The target is prefoldin subunit 1 from the Colletotrichum orchidearum species complex.

Target sequence: MSIPNQALEKLIREIETQAIAAQQQIGQTRTQMTAKQREMRMMRLTLDELSTLPAGSNVFEGVGKMFVLLPTVQLTKKLDGQIKEGEGEVDKLSQKLHYLETTFKNSRQHIDQMLMAQS

Starting minibinder sequence: EREVRVIEVDLEPDDSLEEVLRKLVRALLRHDAEVILFKASETPSERLGAYGLLVQAAVARARRRGISSEEEILREVREVLAKADRALSED

Folding the sequences together gives this model.
């Protein structure tokens, strides 16, 4: 059973609109992922610097307009937690990126199949 | 009973990033404070961006190694920031 040409053209345009939207989301997701990964690299560099300090050292943590003195162990623990949280966020963005890329590829393949059936 | 010792630091609107960094390092070197309060329309984290934590870690390391000269500490901080810039450019 064949799809009429006018209905086929409308369906192809709808799929292309969805593919364009997915491509835009792919770009946004890559940008978000790159930004988070850069942030996490900075946290790891900070941990490397802190790891050379003796036990019992104190540092200042930035809180709004203030820097508040706290034990280095607390800052290290906070950074470790933030890195773990960031790993989860990168994983979620990576899964989203994979889903969007697969959806885009499948949309393109679907259009190709519909065009082949027309010919 | 114990009062928290606070250092107040004034940021000027036209301070360069270098001047903000110098004011932060000077405040971090004062041993008699538990809080550093920046008096400005924007926070030092906005002026320092992502490097704020790294700067503080570098200053803390220098203090624990007995380095107390402001200029020596600023040199170490700049070196650490330059190293970070190189590492972050390897995307």
């Amino acid at each position: 059973m064949s799809i009429p040409n006018q209905a086929l053209e409308k369906l192809i345009r709808e799929i292309e609109t969805q593919a364009i939207a997915a491509q835009q989301q792919i770009g946004q997701t890559r940008t978000q992922m790159t930004a988070k990964q850069r942030e996490m690299r900075m946290m790891r560099l900070t941990l490397d610097e802190l790891s050379t300090l003796p036990a019992g050292s104190n540092v200042f943590e930035g809180v709004g307009k203030m820097f508040v003195l706290l034990p280095t162990v607390q800052l290290t623990k906070k950074l470790d937690g933030q890195i773990k949280e960031g790993e989860g966020e990168v994983d979620k963005l990576s899964q989203k990126l994979h889903y969007l890329e697969t959806t885009f590829k499948n949309s393109r393949q679907h259009i190709d199949q519909m065009l082949m059936a027309q010919s | 009973e114990r009062e928290v010792r606070v250092i107040e630091v004034d940021l000027e609107p036209d301070d360069s990033l270098e001047e903000v960094l110098r004011k932060l390092v000077r405040a971090l070197l004062r041993h008699d404070a538990e809080v550093i309060l920046f008096k400005a329309s924007e926070t030092p984290s906005e002026r320092l961006g992502a490097y704020g934590l790294l700067v503080q870690a570098a200053v803390a390391r220098a203090r624990r190694r007995g380095i107390s000269s402001e200029e020596e500490i600023l040199r170490e901080v700049r070196e650490v920031l330059a190293k970070a810039d190189r590492a972050l450019s390897e995307d």

All structures and binding outcomes here come from computation rather than measurement.

## Round 1: Val35

Q: Val35, in the binder's second strand, rests against target Met66. Would swapping Val35 to Thr leave binding unaffected?

A: No, predicted binding drops, and the starting sequence remains the working design. The variant has no reliably modelled pose, so contacts cannot explain the loss.

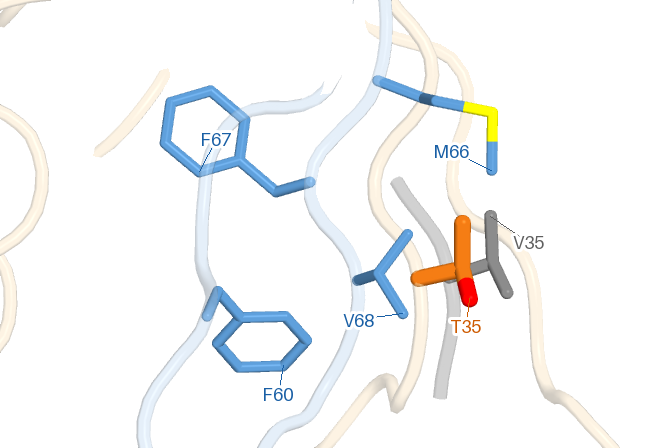
Binder Val35 to Thr, with the old side chain gray, the new one orange, and target Phe60, Met66, Phe67 and Val68 blue. Dashes in these pictures mark polar contacts in a single prediction; some don't hold up in repeat predictions, and the text doesn't count them.

## Round 2: Phe38 and Gly52

Q: The binder's second-strand Phe38 pairs backbones with target Lys65 and touches target Phe67, while its second-helix Gly52 has no stable contact. Which way does binding move with Phe38 to Leu plus Gly52 to Val?

A: Upward, in the prediction, and both swaps are kept. Leu38 retains the old contacts, and Val52 reaches target Phe67, which binder Leu24, Pro44 and Gln56 cease to touch. Repacking around that ring may help, but neither swap can be credited alone.

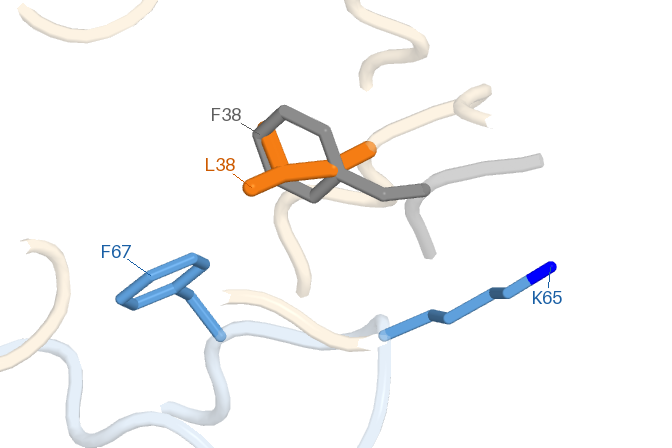
Binder Phe38 to Leu, with target Lys65 and Phe67.

## Round 3: Ala50

Q: Ala50, in the binder's second helix, touches target Met42. Is binding preserved with Ala50 to His?

A: Predicted binding is preserved and improved, so His50 joins the working design. It lies against target Met42 and Met43 and hydrogen-bonds to target Thr46. The ring probably suits this helix by offering the methionines a flat face and the threonine a polar partner.

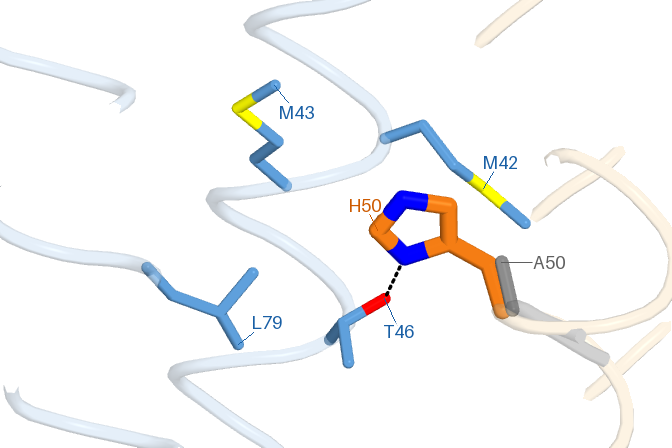
Binder Ala50 to His, with target Met42, Met43, Thr46 and Leu79.

## Round 4: Thr43

Q: Thr43, in a binder loop, sits against target Gly64. Does Thr43 to Tyr make a better or a worse binder?

A: A worse one, as modelled, so Thr43 stays. Tyrosine finds no lasting contact, and the binder's second helix loses some packing, including His50 against target Met43. The ring may be too bulky for this close approach between loops.

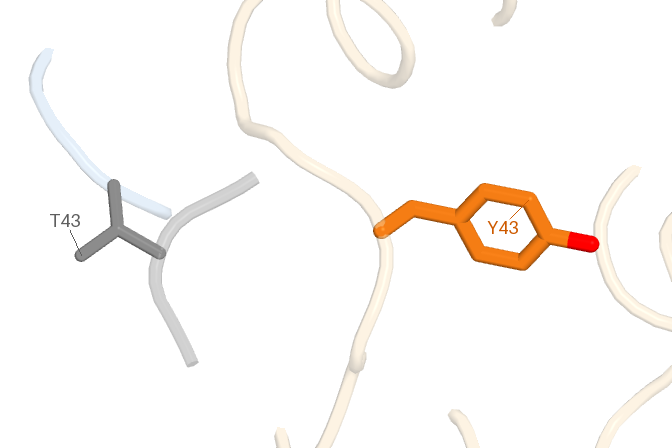
Binder Thr43 to Tyr, with the old binder laid onto the new pose.

## Round 5: Ile36 and Leu88

Q: The binder's second-strand Ile36 touches target Phe60 and pairs backbones with target Phe67. Its third-helix Leu88 meets target Arg38 and Met42. How do Ile36 to Lys and Leu88 to Ala affect the favorability of binding?

A: Computed favorability goes down, and neither is kept. Lys36 disengages, while Ala88 makes a backbone hydrogen bond to target Arg41. Binder Arg5 replaces Glu34 in pairing with target Leu69, suggesting a rearranged strand contact. Lost hydrophobic packing at either swapped position could be responsible.

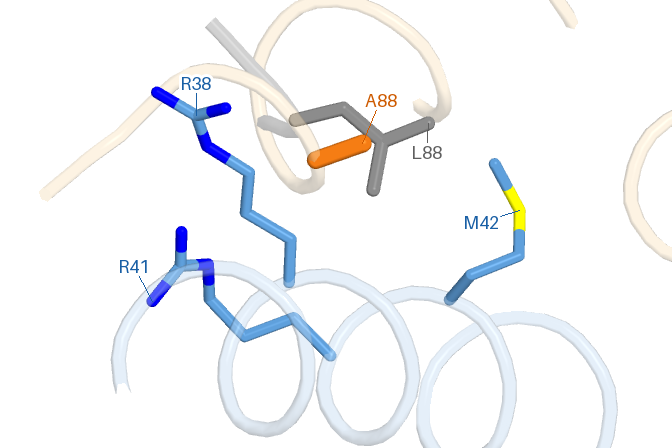
Binder Leu88 to Ala, with target Arg38, Arg41 and Met42.

## Round 6: Ile36 and Arg47

Q: Binder Ile36 holds target Phe60 and Phe67, while Arg47, in the binder's second helix, grazes target Met42. After Ile36 to Glu and Arg47 to Asp, how does the variant compare with the working design?

A: It is predicted to bind worse and is set aside. Asp47 gains a salt bridge to target Arg38, but Glu36 hardly reaches target Phe60, and binder positions 34, 36 and 38 lose their backbone pairing. Both charged replacements for Ile36 accompany a disturbed strand, suggesting a need for a hydrophobic residue, though neither is tested alone.

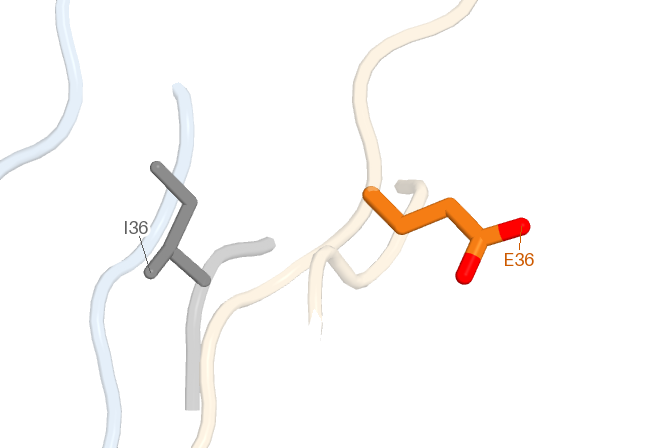
Binder Ile36 to Glu, with the old binder overlaid on the new pose.

## Round 7: Pro44

Q: Pro44, in a binder loop, leans on target Lys65. Is it true that Pro44 to Leu leaves binding unaffected?

A: No, predicted binding falls sharply, so Pro44 stays. Leu44 makes no consistent contact, and although binder Ala60 now touches target Leu53, hydrogen bonds to target Thr46 and Thr52 disappear. Proline's rigidity may help position the helix that follows.

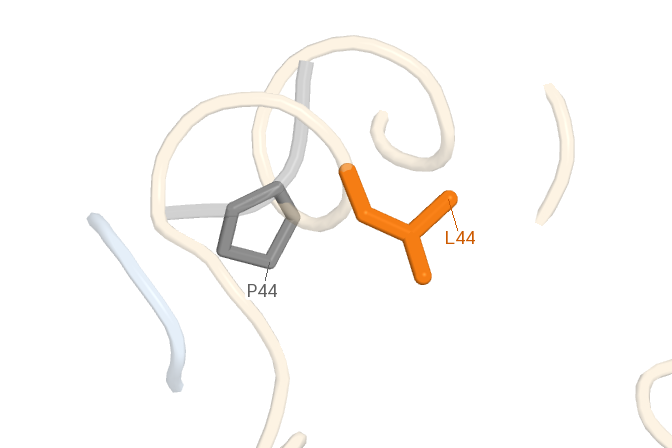
Binder Pro44 to Leu, with the old binder superimposed on the new pose.

## Round 8: Glu42

Q: Glu42, in the same binder loop, only brushes target Lys65. In which direction does Glu42 to Gln move binding?

A: Predicted binding stays about level, and the swap is not adopted. Gln42 brushes the same lysine, so the negative charge probably contributes little.

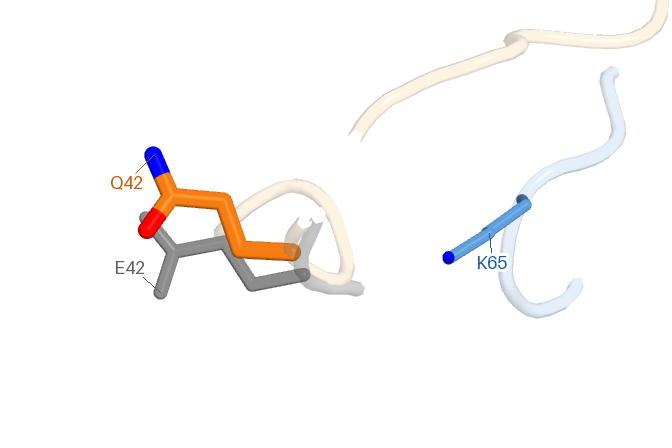
Binder Glu42 to Gln, with target Lys65.

## Round 9: Ala40 and Asp85

Q: The backbone of binder loop residue Ala40 hydrogen-bonds to target Lys65, while the binder's third-helix Asp85 has no regular target partner. Is binding preserved with Ala40 to Ser and Asp85 to Glu?

A: Yes, essentially, in the prediction, and the working design is unchanged. Ser40 keeps the bond, Glu85 remains unengaged, and nearby third-helix contacts shift a little. Neither side chain appears to matter much to the interface.

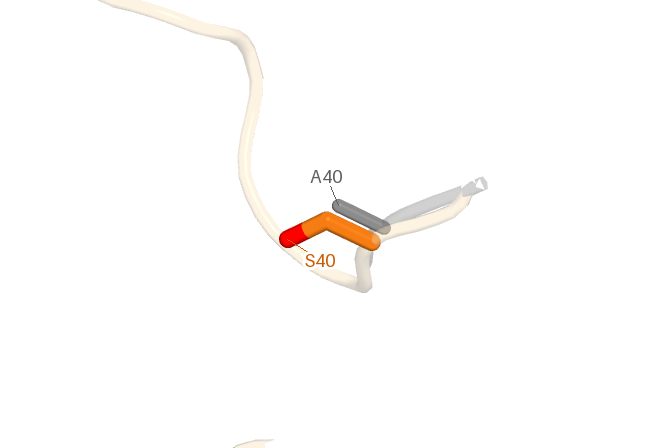
Binder Ala40 to Ser in close-up.

## Round 10: Arg64

Q: Arg64, in the binder's second helix, hydrogen-bonds to the backbone of target Thr52 and touches target Pro54. Is the binder better or worse with Arg64 to Val?

A: Worse, by prediction, so Arg64 remains. Valine still touches the proline, but its short, nonpolar side chain cannot supply the hydrogen bond, which likely explains the loss.

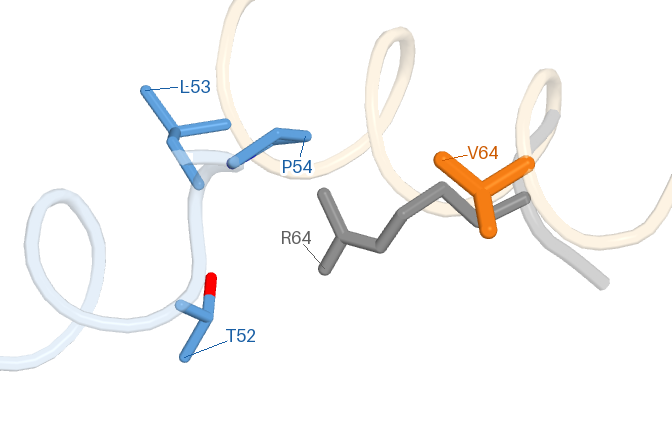
Binder Arg64 to Val, with target Thr52, Leu53 and Pro54.

## Round 11: Gly49

Q: Gly49, in the binder's second helix, scarcely reaches target Phe67. What does Gly49 to Tyr do to the favorability of binding?

A: Computed favorability goes up, and Tyr49 is carried forward. It settles against target Gly62 and Phe67 and hydrogen-bonds to the backbone of target Gly64. The ring plausibly fills open space beside the target's turn, where exposed backbone offers a polar partner.

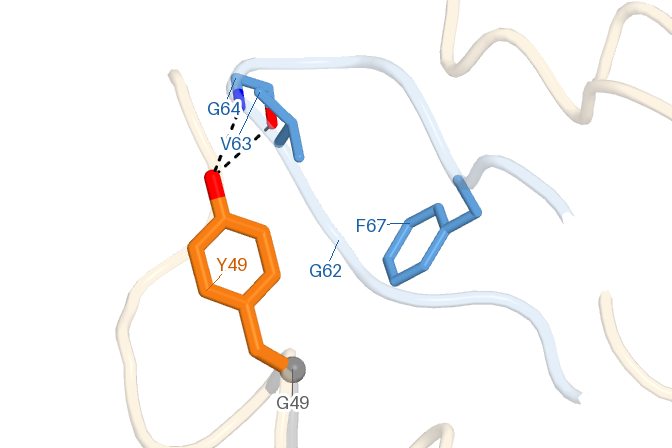
Binder Gly49 to Tyr, with target Gly62, Val63, Gly64 and Phe67.

## Round 12: Leu54

Q: Leu54, in the binder's second helix, contacts target Met42, Thr46 and Glu49. How does Leu54 to Phe compare with the working design?

A: It is predicted to bind better and is kept. Phe54 retains those partners and adds target Leu45, probably because the broader ring covers more of this largely nonpolar helix face. Binder Gln56 and Arg61 also gain hydrogen bonds to target Asn58 and Thr52, respectively.

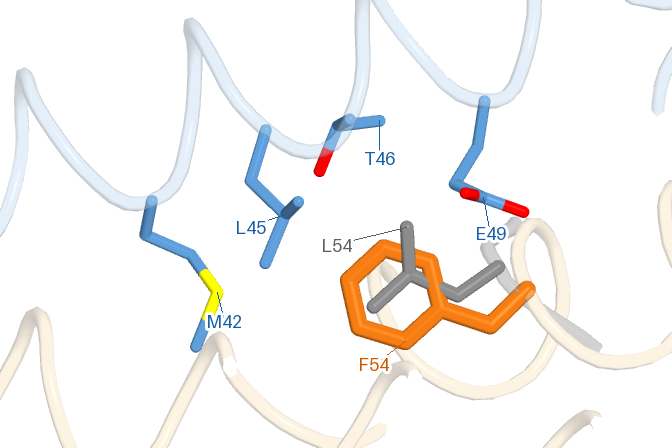
Binder Leu54 to Phe, with target Met42, Leu45, Thr46 and Glu49.

## Round 13: Leu53 and Arg61

Q: In the binder's second helix, Leu53 nestles among target Thr46, Leu50, Val59 and Leu75, and Arg61 forms a salt bridge with target Glu49 and a hydrogen bond with target Thr52. Would Leu53 to Ser plus Arg61 to Glu leave binding unaffected?

A: No, predicted binding drops steeply, and both are discarded. Ser53 only skims the pocket, and Glu61 loses hold of the target. An underfilled hydrophobic pocket and repulsion from target Glu49 are both plausible causes that this round cannot separate.

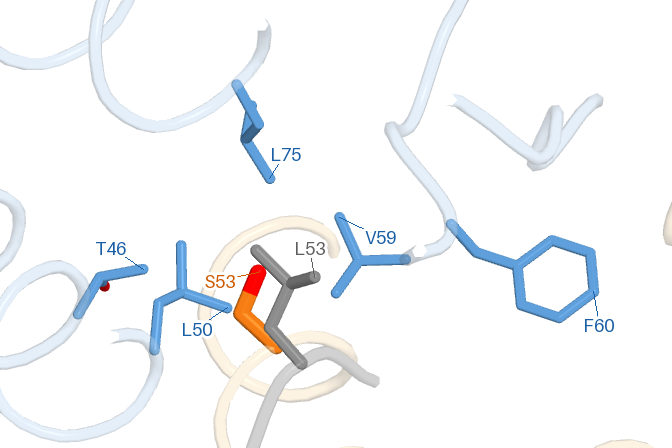
Binder Leu53 to Ser, with target Thr46, Leu50, Val59, Phe60 and Leu75.

## Round 14: Arg61

Q: Binder Arg61 still engages target Glu49 and Thr52 in the working design. Where does binding move with Arg61 to Lys alone?

A: Essentially nowhere, as computed, and Arg61 stays. Lys61 keeps no persistent contact, so the salt bridge and hydrogen bond seem dispensable while the charge stays positive. That points toward Ser53 or the charge reversal as the previous round's problem.

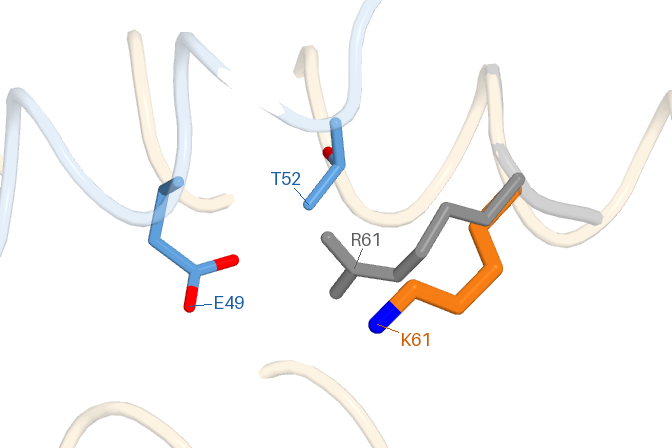
Binder Arg61 to Lys, with target Glu49 and Thr52.

## Round 15: Val52 and Ala87

Q: The binder's second-helix Val52 touches target Phe67, and its third-helix Ala87 meets target Arg41 through packing and a backbone hydrogen bond. Is binding preserved with Val52 to Leu and Ala87 to Asp?

A: No, predicted binding is reduced, and neither is kept. Leu52 reaches target Phe60 as well as Phe67, but Asp87 only grazes target Arg41 and Leu45, and binder Glu90 loses its salt bridge to that arginine. Disruption along the third helix may outweigh the added packing, though either swap could be at fault.

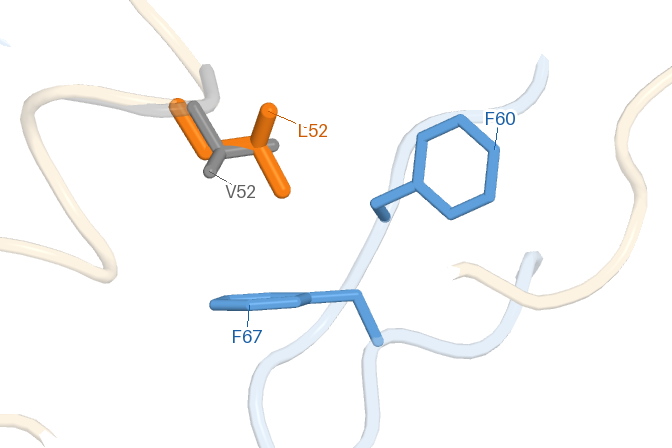
Binder Val52 to Leu, with target Phe60 and Phe67.

## Round 16: Tyr49

Q: The binder's second-helix Tyr49 touches target Gly62 and Phe67 and bonds to the backbone of target Gly64. Does Tyr49 to Ile give a better or a worse binder?

A: A worse one, in the prediction, so Tyr49 stays. Of those partners, Ile49 retains only target Phe67. Tyrosine's reach and hydrogen bonding seem to offer more than hydrophobicity alone.

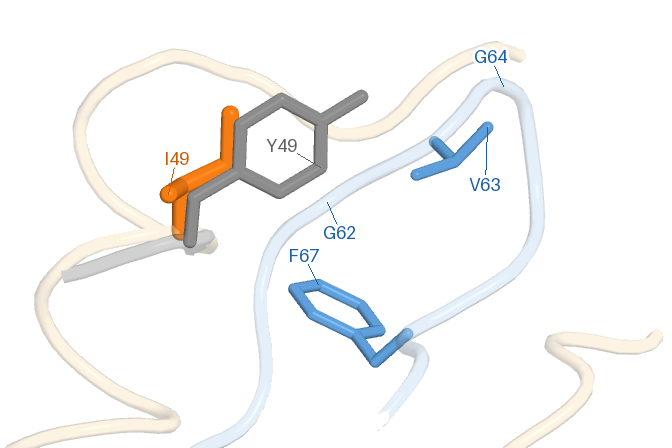
Binder Tyr49 to Ile, with target Gly62, Val63, Gly64 and Phe67.

## What the predictions favor

The best design carries Phe38 to Leu, Gly49 to Tyr, Ala50 to His, Gly52 to Val and Leu54 to Phe. It is predicted to bind far better than the start, with a confidently modelled interface.

Final sequence: EREVRVIEVDLEPDDSLEEVLRKLVRALLRHDAEVILLKASETPSERLYHYVLFVQAAVARARRRGISSEEEILREVREVLAKADRALSED

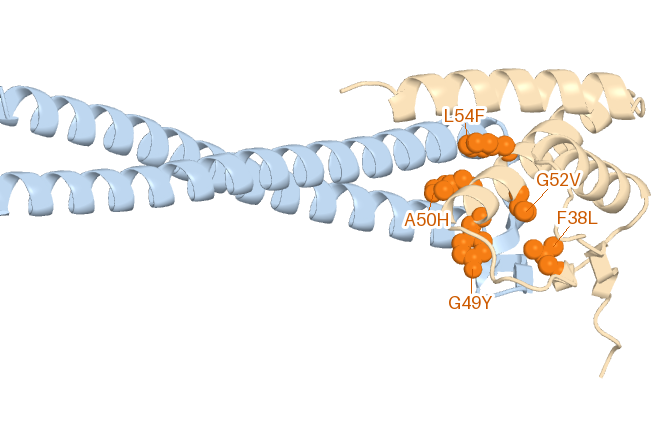
The whole final complex, with the target pale blue, the binder pale orange and side chains that differ from the start as orange spheres.

The predictions favor a binder strand that pairs with the target's backbone at Lys65, Phe67 and Leu69, with hydrophobic side chains at binder positions 36 and 38. Beside it, the binder's second helix does best with Tyr49 reaching the target's turn, His50 bonding to target Thr46, and Phe54 covering target Met42 and Leu45. Binder Val52 and Leu53 supply aliphatic packing, and Arg64 supplies a long hydrogen-bond donor. Near the binder's end, Ala87, Leu88 and the acidic Glu90 and Asp91 meet target Arg38 and Arg41.

On the binder, the predictions also favor keeping Val35, Thr43 and especially Pro44. With less certainty, because these swaps come in pairs, they argue against a charge at position 36, a small residue at 53 or 88, and an acidic one at 61 or 87.